# Fitting a helical minibinder to an Hpt protein

A protein surface that mixes oily side chains with charged and polar ones poses a chemical problem. Covering the oily parts releases ordered water, but any polar group buried along the way loses its own water and needs a new partner. Our target, an Hpt protein from Alphaproteobacteria, offers such a surface, and our binder is a helical chain of 76 residues. Every structure and binding effect described here is computed, not measured.

The target: MAADTPGDDEDYEVIKPPQTLRSKVRELGPRETAKFNPIEAAEAAMQRLSGNFDGWMRKEADELGSAWQAVEENGLTAETLDPVYQAAHNIKGQAVTLGYPLVGQAAALFCHLVDCAQDAAQLPTEIVGRYVAAIRAMVAEGARDETSPAGQQLVQGLAEITDTLLKAQSKKK

The starting binder: SEEVDRMARELIEDLRRLAGSPEYTEEERALFRKLLRAARLVYENRGRLTVEAYERKVDAIAEAAEEVLDAIRRAR

The predicted pose of the binder on its target:
């Protein structure tokens, strides 16, 4: 079977210029347009490749969730935090390659918080848990990159929480 | 799965060569570096994958590499 790309309606209500030019470009497809851009074609191939890594990304997120269960059962301590940190660090190092750059950003924020906190085990447990929950939710929802407004807002929220927590620790000591 | 390991190592070496070749533009070499990172990640973590999943991922990366090369050839 040939590997064809492997994926319509115009709206007549508008006084605006006709959309015929856009329809013609779509009909030809990216590989068949008069303006062929090898980088764009190659990035489409990379996007198709990323689907092969979704199961792997889910396994990494599940490992993070499993590590977090120990915190839920035994409390947040240096001993229960370390496996959570290691799982997040693996996600930070792998997520872009697995096709989930936003998840990588969320994991990087978590690692930054833990690295920069005076005593990360004294951070509010429910707040730390929000990073874990956010990473798992983004993976479950397929919130890969900037094409996901929800994923972007979630990462922005984590960035704001990170900044607030690190600033608060500076004022207390 | 000595055969899949051989295939993965050959793919990695080919991608390394492509990523360093002056025959390509920096944009094209960056694409090969992305593929190289993926191939290395799969190979380094092969013990965490079933043999079937490992082979599928090596094959998928090789196919993507061929598509990138084809796109470059068509642009020239």
């Amino acid at each position: 079977m040939a590997a064809d790309t492997p994926g319509d309606d115009e709206d007549y209500e508008v006084i605006k210029p006709p959309q015929t030019l856009r329809s013609k470009v779509r009909e030809l497809g990216p590989r068949e347009t008069a303006k062929f851009n090898p980088i764009e074609a190659a990035e489409a191939a990379m996007q198709r490749l990323s689907g092969n890594f979704d199961g792997w990304m889910r396994k990494e997120a599940d490992e993070l969730g499993s590590a977090w269960q120990a915190v839920e059962e035994n409390g947040l301590t240096a001993e229960t935090l370390d496996p959570v940190y290691q799982a997040a660090h693996n996600i930070k190092g792998q997520a872009v390659t697995l096709g989930y750059p936003l998840v990588g950003q969320a994991a990087a924020l978590f690692c930054h918080l833990v690295d920069c906190a005076q005593d990360a085990a004294q951070l509010p447990t429910e707040i730390v848990g929000r990073y874990v929950a956010a990473i798992r939710a983004m993976v479950a929802e397929g919130a890969r990159d900037e094409t996901s407004p929800a994923g972007q807002q979630l990462v922005q929220g984590l960035a704001e929480i990170t900044d607030t927590l690190l600033k608060a620790q500076s004022k207390k000591k | 799965s000595e055969e899949v390991d051989r295939m993965a190592r050959e793919l990695i070496e080919d991608l390394r060569r492509l990523a360093g070749s002056p025959e390509y533009t920096e944009e094209e070499r960056a694409l090969f570096r992305k593929l190289l990172r993926a191939a290395r990640l799969v190979y380094e973590n092969r013990g965490r994958l079933t043999v079937e999943a490992y082979e599928r991922k090596v094959d998928a990366i090789a196919e993507a590499a061929e598509e990138v090369l084809d796109a470059i050839r068509r642009a020239r």

The binder meets the target with its second and third helices. Each design is made from the current lead, the best binder so far, and compared with it.

## 1. V68M

Binder Val68, on the third helix, rests against target Ala42. What happens to binding when the binder carries V68M?

Predicted binding stays level. The binder shifts, but Met68 still meets only that alanine, so the extra length seems to buy nothing. The starting binder remains the current lead.

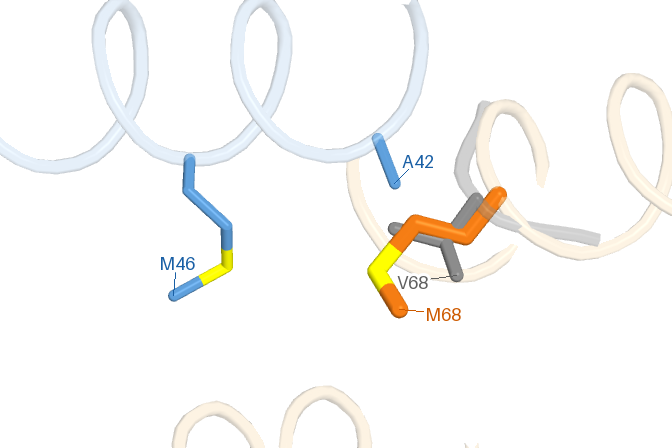
V68M beside target Ala42 and Met46, with the old side chain gray, the new one orange and target residues blue. Only one of the repeated predictions is pictured each time, with dashes for its possible hydrogen bonds; the text counts only contacts that most of the models share.

## 2. K34R

On the second helix, binder Lys34 lies against target Met46. What does K34R do to binding?

It is predicted to strengthen binding. Arg34 keeps the methionine contact and adds a salt bridge to target Glu43. As the binder resettles, its Ala60 reaches target Asn52 and its Ala71 leaves target Pro38. Arginine's longer reach and broad charged tip probably let it pair with the acid while its stem covers the methionine. This design becomes the current lead.

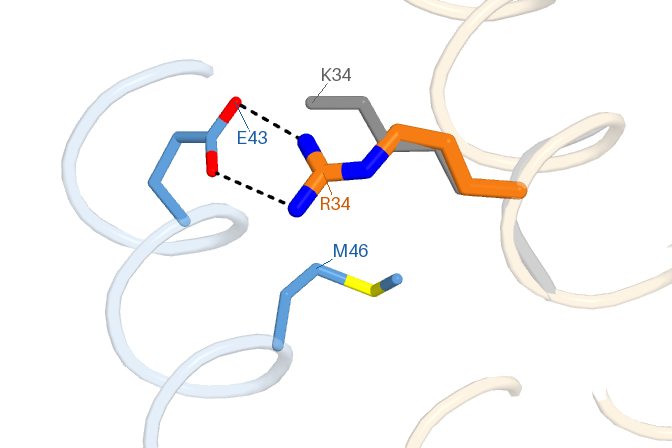
K34R with target Glu43 and Met46.

## 3. L69R

Binder Leu69, on the third helix, has no lasting contact with the target. Does L69R make the binder stickier?

No, it is predicted to be about equally sticky. Arg69 finds no partner either, which may be why the added charge matters so little. We keep leucine.

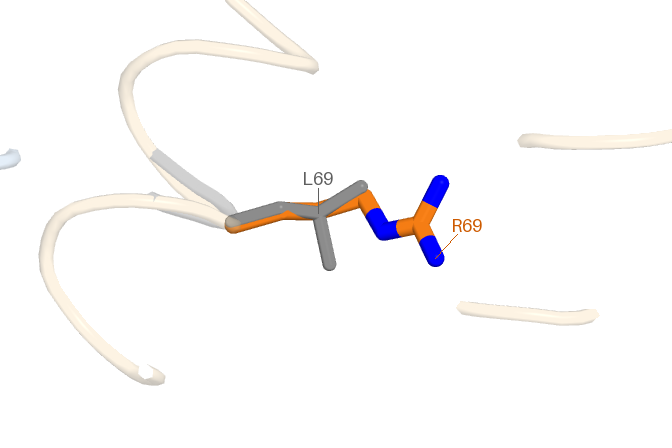
L69R, with no target residue near enough to draw.

## 4. R73Q

A turn farther along, binder Arg73 also lacks a steady partner. What happens to binding with R73Q?

Binding is expected to stay level. Gln73 is no more engaged, suggesting that the charge here contributes little to the interface. The current lead stands.

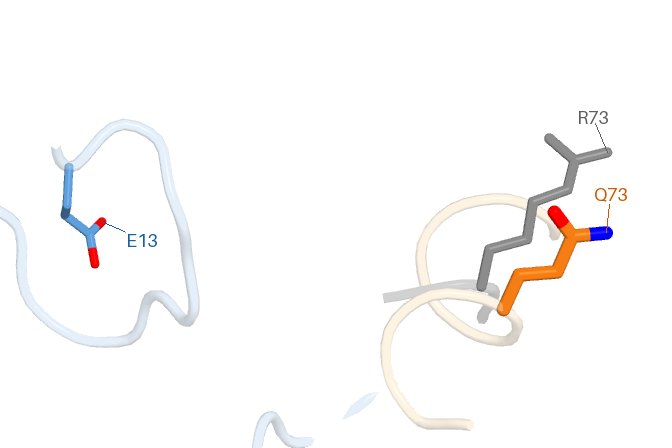
R73Q with target Glu13.

## 5. E66H

Binder Glu66 is another third-helix residue without a consistent hold on the target. What does E66H do to binding?

Nothing notable; computed binding holds steady. Histidine trades the acid for a mostly neutral ring, but it too forms no regular contact. The edit is set aside.

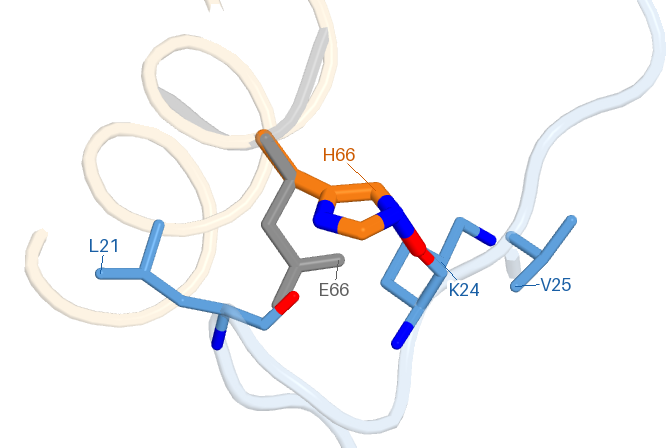
E66H with target Leu21, Lys24 and Val25.

## 6. L31F/I72F

Binder Leu31, on the second helix, only grazes target Ile39, Ala42, Glu43 and Met46. Binder Ile72, on the third, just brushes target Pro38. Does L31F/I72F make the binder stickier?

Yes, the prediction is a stickier binder. In an adjusted pose, Phe31 settles onto the residues that leucine grazed, and Phe72 covers target Pro38 and Ala42. The larger rings plausibly close gaps over this largely nonpolar patch, though we cannot divide the credit between them. Both edits enter the current lead.

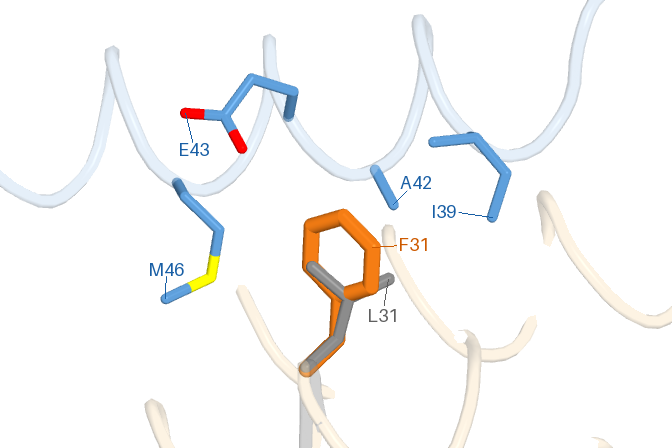
L31F with target Ile39, Ala42, Glu43 and Met46.

## 7. A64Y

Binder Ala64 sits midway along the third helix, against target Leu49. What happens to binding when the binder carries A64Y?

Modelled binding stays about the same. Tyr64 spreads across target Ala45, Arg48 and Leu49. Binder Ala38 gains target Phe53, while binder Ala60 loses target Asn52. Making room for the ring may cost what its wider contact earns. Alanine stays.

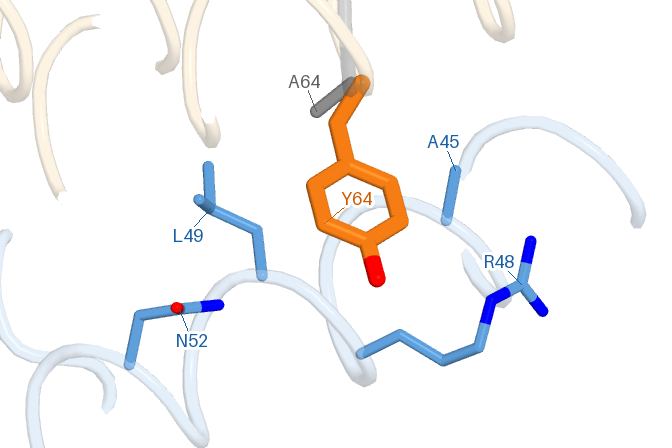
A64Y with target Ala45, Arg48, Leu49 and Asn52.

## 8. L41F

Binder Leu41, on the second helix, nestles among target Trp56, Gln94, Thr97 and Leu98. What does L41F do to binding?

It weakens predicted binding. Phe41 touches the same residues, and binder Leu49 even gains contact with target Trp56, so the contacts do not explain the loss. Perhaps a rigid ring fits poorly where leucine already fills the space. We keep the current lead.

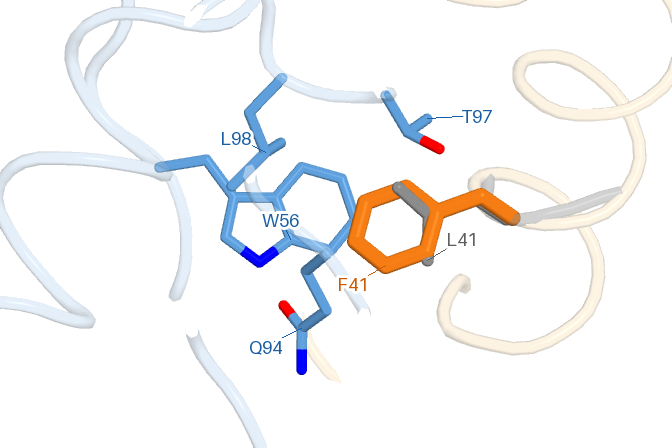
L41F with target Trp56, Gln94, Thr97 and Leu98.

## 9. F31A/K57M

Binder Phe31 covers target Ile39, Ala42, Glu43 and Met46, while binder Lys57, on the third helix, lies along target Phe53 and Trp56. Does F31A/K57M make the binder stickier?

No, it is computed to be about as sticky. Ala31 retains only a faint touch on target Met46, whereas Met57 keeps both aromatic neighbors and adds target Gln94, Thr97 and Leu98. A loss at one position may cancel a gain at the other, but the paired edits cannot establish that. Neither is carried forward.

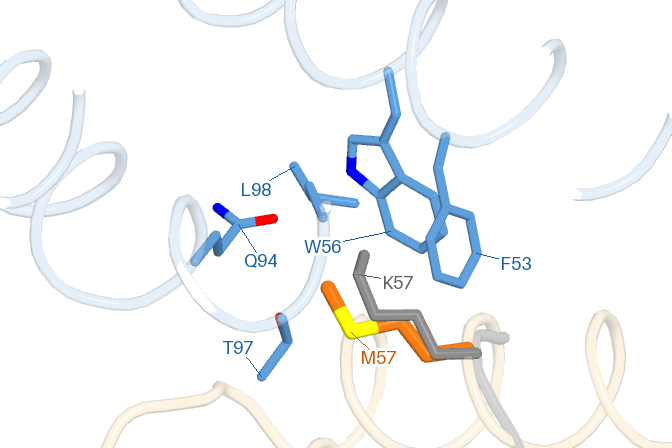
K57M with target Phe53, Trp56, Gln94, Thr97 and Leu98.

## 10. V68I/R73P

Back on the third helix, binder Val68 touches target Ala42, and binder Arg73 has no regular partner. What happens to binding with V68I/R73P?

It is predicted to stay level. Ile68 reaches target Ala42, Ala45 and Met46, and Pro73 meets target Pro38. However, binder Arg74 and Ala75 let go of target Phe36 and Pro38, respectively. Proline cannot donate a backbone hydrogen bond, so it may disturb the helix end and offset the added packing. The current lead is unchanged.

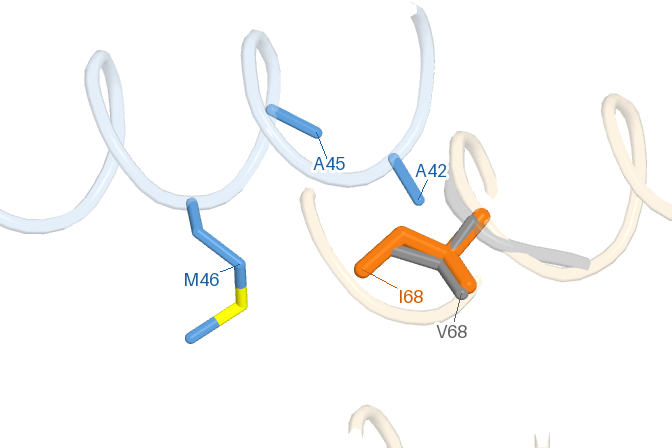
V68I with target Ala42, Ala45 and Met46.

## 11. A38I

Binder Ala38, on the second helix, scarcely reaches target Phe53 and Thr97. What does A38I do to binding?

Very little; modelled binding holds steady. Ile38 now makes full contact with both, so closing a gap is evidently no guarantee of a gain. The edit is not kept.

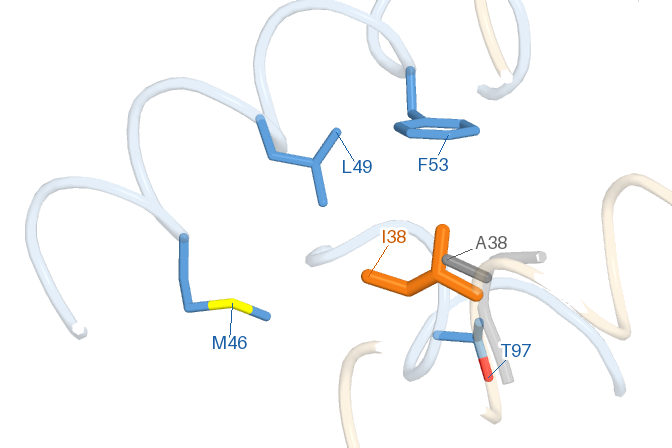
A38I with target Met46, Leu49, Phe53 and Thr97.

## 12. A64I

We return to binder Ala64 and its neighbor, target Leu49. Does A64I make the binder stickier?

No, its expected grip is much the same. Ile64 touches target Ala45, Met46 and Leu49, but binder Ala60 loses target Asn52 and binder Glu67 loses target Ala45. As with tyrosine, bulk here seems to trade one contact for another. Alanine stays again.

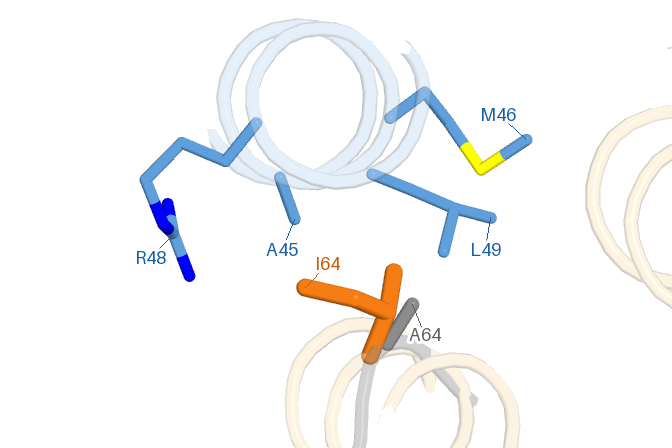
A64I with target Ala45, Met46, Arg48 and Leu49.

## 13. K57Q

Binder Lys57 still lies along target Phe53 and Trp56. What happens to binding when the binder carries K57Q?

Predicted binding improves. Gln57 keeps both rings, adds target Leu98 and forms a hydrogen bond with target Thr97. The neighborhood rearranges too. Binder Val42 and Asn45 close onto that threonine, binder Arg48 hydrogen-bonds to the backbone of target Lys92, and binder Leu41 leaves target Trp56, Gln94 and Leu98.

A neutral amide is probably cheaper to bury than lysine's charge, and it supplies a hydrogen bond that the earlier methionine lacks. Methionine comes paired with F31A, however, so we cannot rank those replacements directly. This design becomes the current lead.

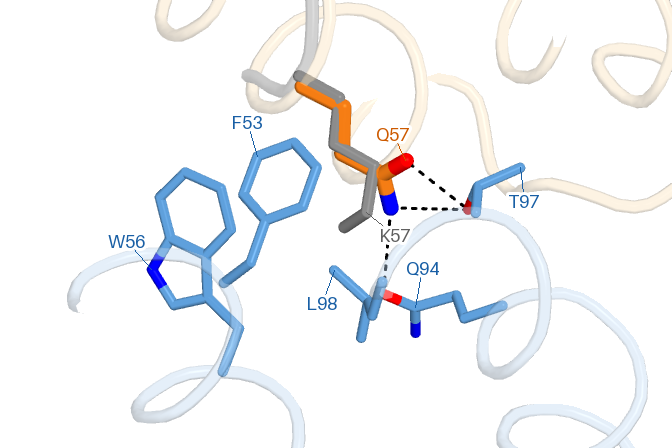
K57Q with target Phe53, Trp56, Gln94, Thr97 and Leu98.

## 14. R56I

In the current lead, binder Arg56, on the third helix, leans on target Trp56 and hydrogen-bonds to target Gln94. What does R56I do to binding?

It greatly weakens predicted binding. Ile56 loses both partners and merely skims target Asn52. The binder's Val42 and Asn45 leave target Thr97, and its Arg48 loses the bond to target Lys92. Short and nonpolar, isoleucine probably cannot replace an arginine that helps hold this arrangement in place. We retain arginine.

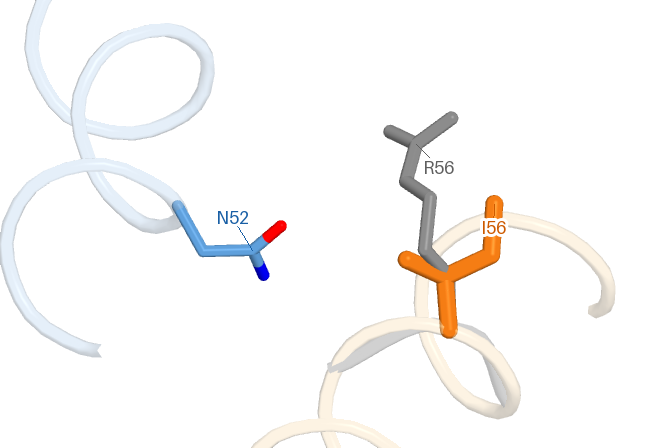
R56I with target Asn52.

## 15. E27L/A53S

Binder Glu27, on the second helix, touches target Ile39, and binder Ala53, on the third, sits against target Gln94. Does E27L/A53S make the binder stickier?

No, it is predicted to be far less sticky. Leu27 still meets target Ile39, but Ser53 has no steady partner. Once more, binder Val42 and Asn45 part from target Thr97, and binder Arg48 from target Lys92. A hydroxyl may be unwelcome in alanine's snug position, although either edit could be responsible. Neither is kept.

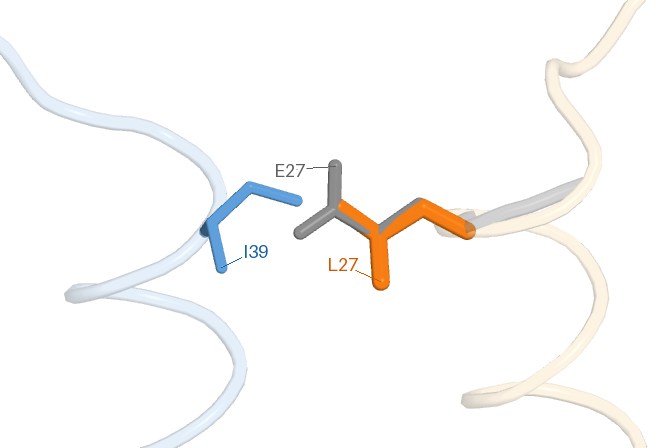
E27L with target Ile39.

## What this target wants

The best binder is design 13, which carries L31F/K34R/K57Q/I72F. It is predicted to bind far better than the starting binder, and its interface is modelled with confidence.

Its sequence: SEEVDRMARELIEDLRRLAGSPEYTEEERAFFRRLLRAARLVYENRGRLTVEAYERQVDAIAEAAEEVLDAFRRAR

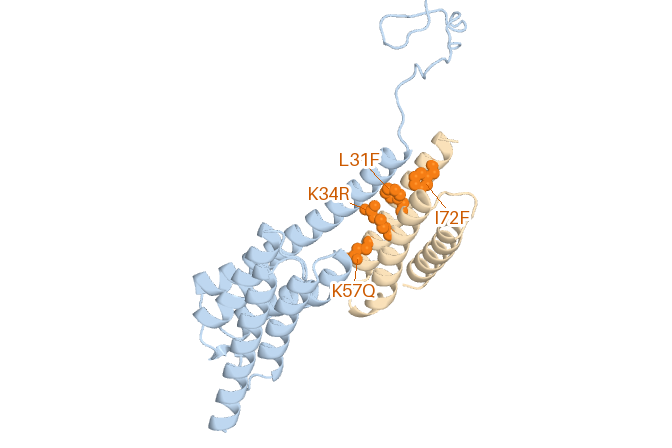
The final complex, with the target pale blue, the binder pale orange and side chains that differ from the start as orange spheres.

At one end of the site, the predictions favor broad nonpolar cover. Binder Phe31 and Phe72, introduced together, lie over target Pro38, Ile39, Ala42 and Met46. Beside them, binder Arg34 supplies a long, positive side chain for target Glu43. In the middle, binder Ile61, Ala64 and Val68 provide modest aliphatic packing, and binder Glu67 pairs with target Arg48.

At the other end, the predictions favor side chains that both pack and hydrogen-bond. Binder Arg56 and Gln57 rest on target Trp56 while bonding to target Gln94 and Thr97, respectively, with the small binder Ala53 close by.

They argue against phenylalanine at binder position 41, isoleucine at 56 and the E27L/A53S pair. Extra bulk at binder positions 38, 64 and 68 brings no predicted benefit in these designs, nor does changing the charge at the unengaged positions 66, 69 and 73. A new contact is best judged together with whatever its neighbors give up to make room for it.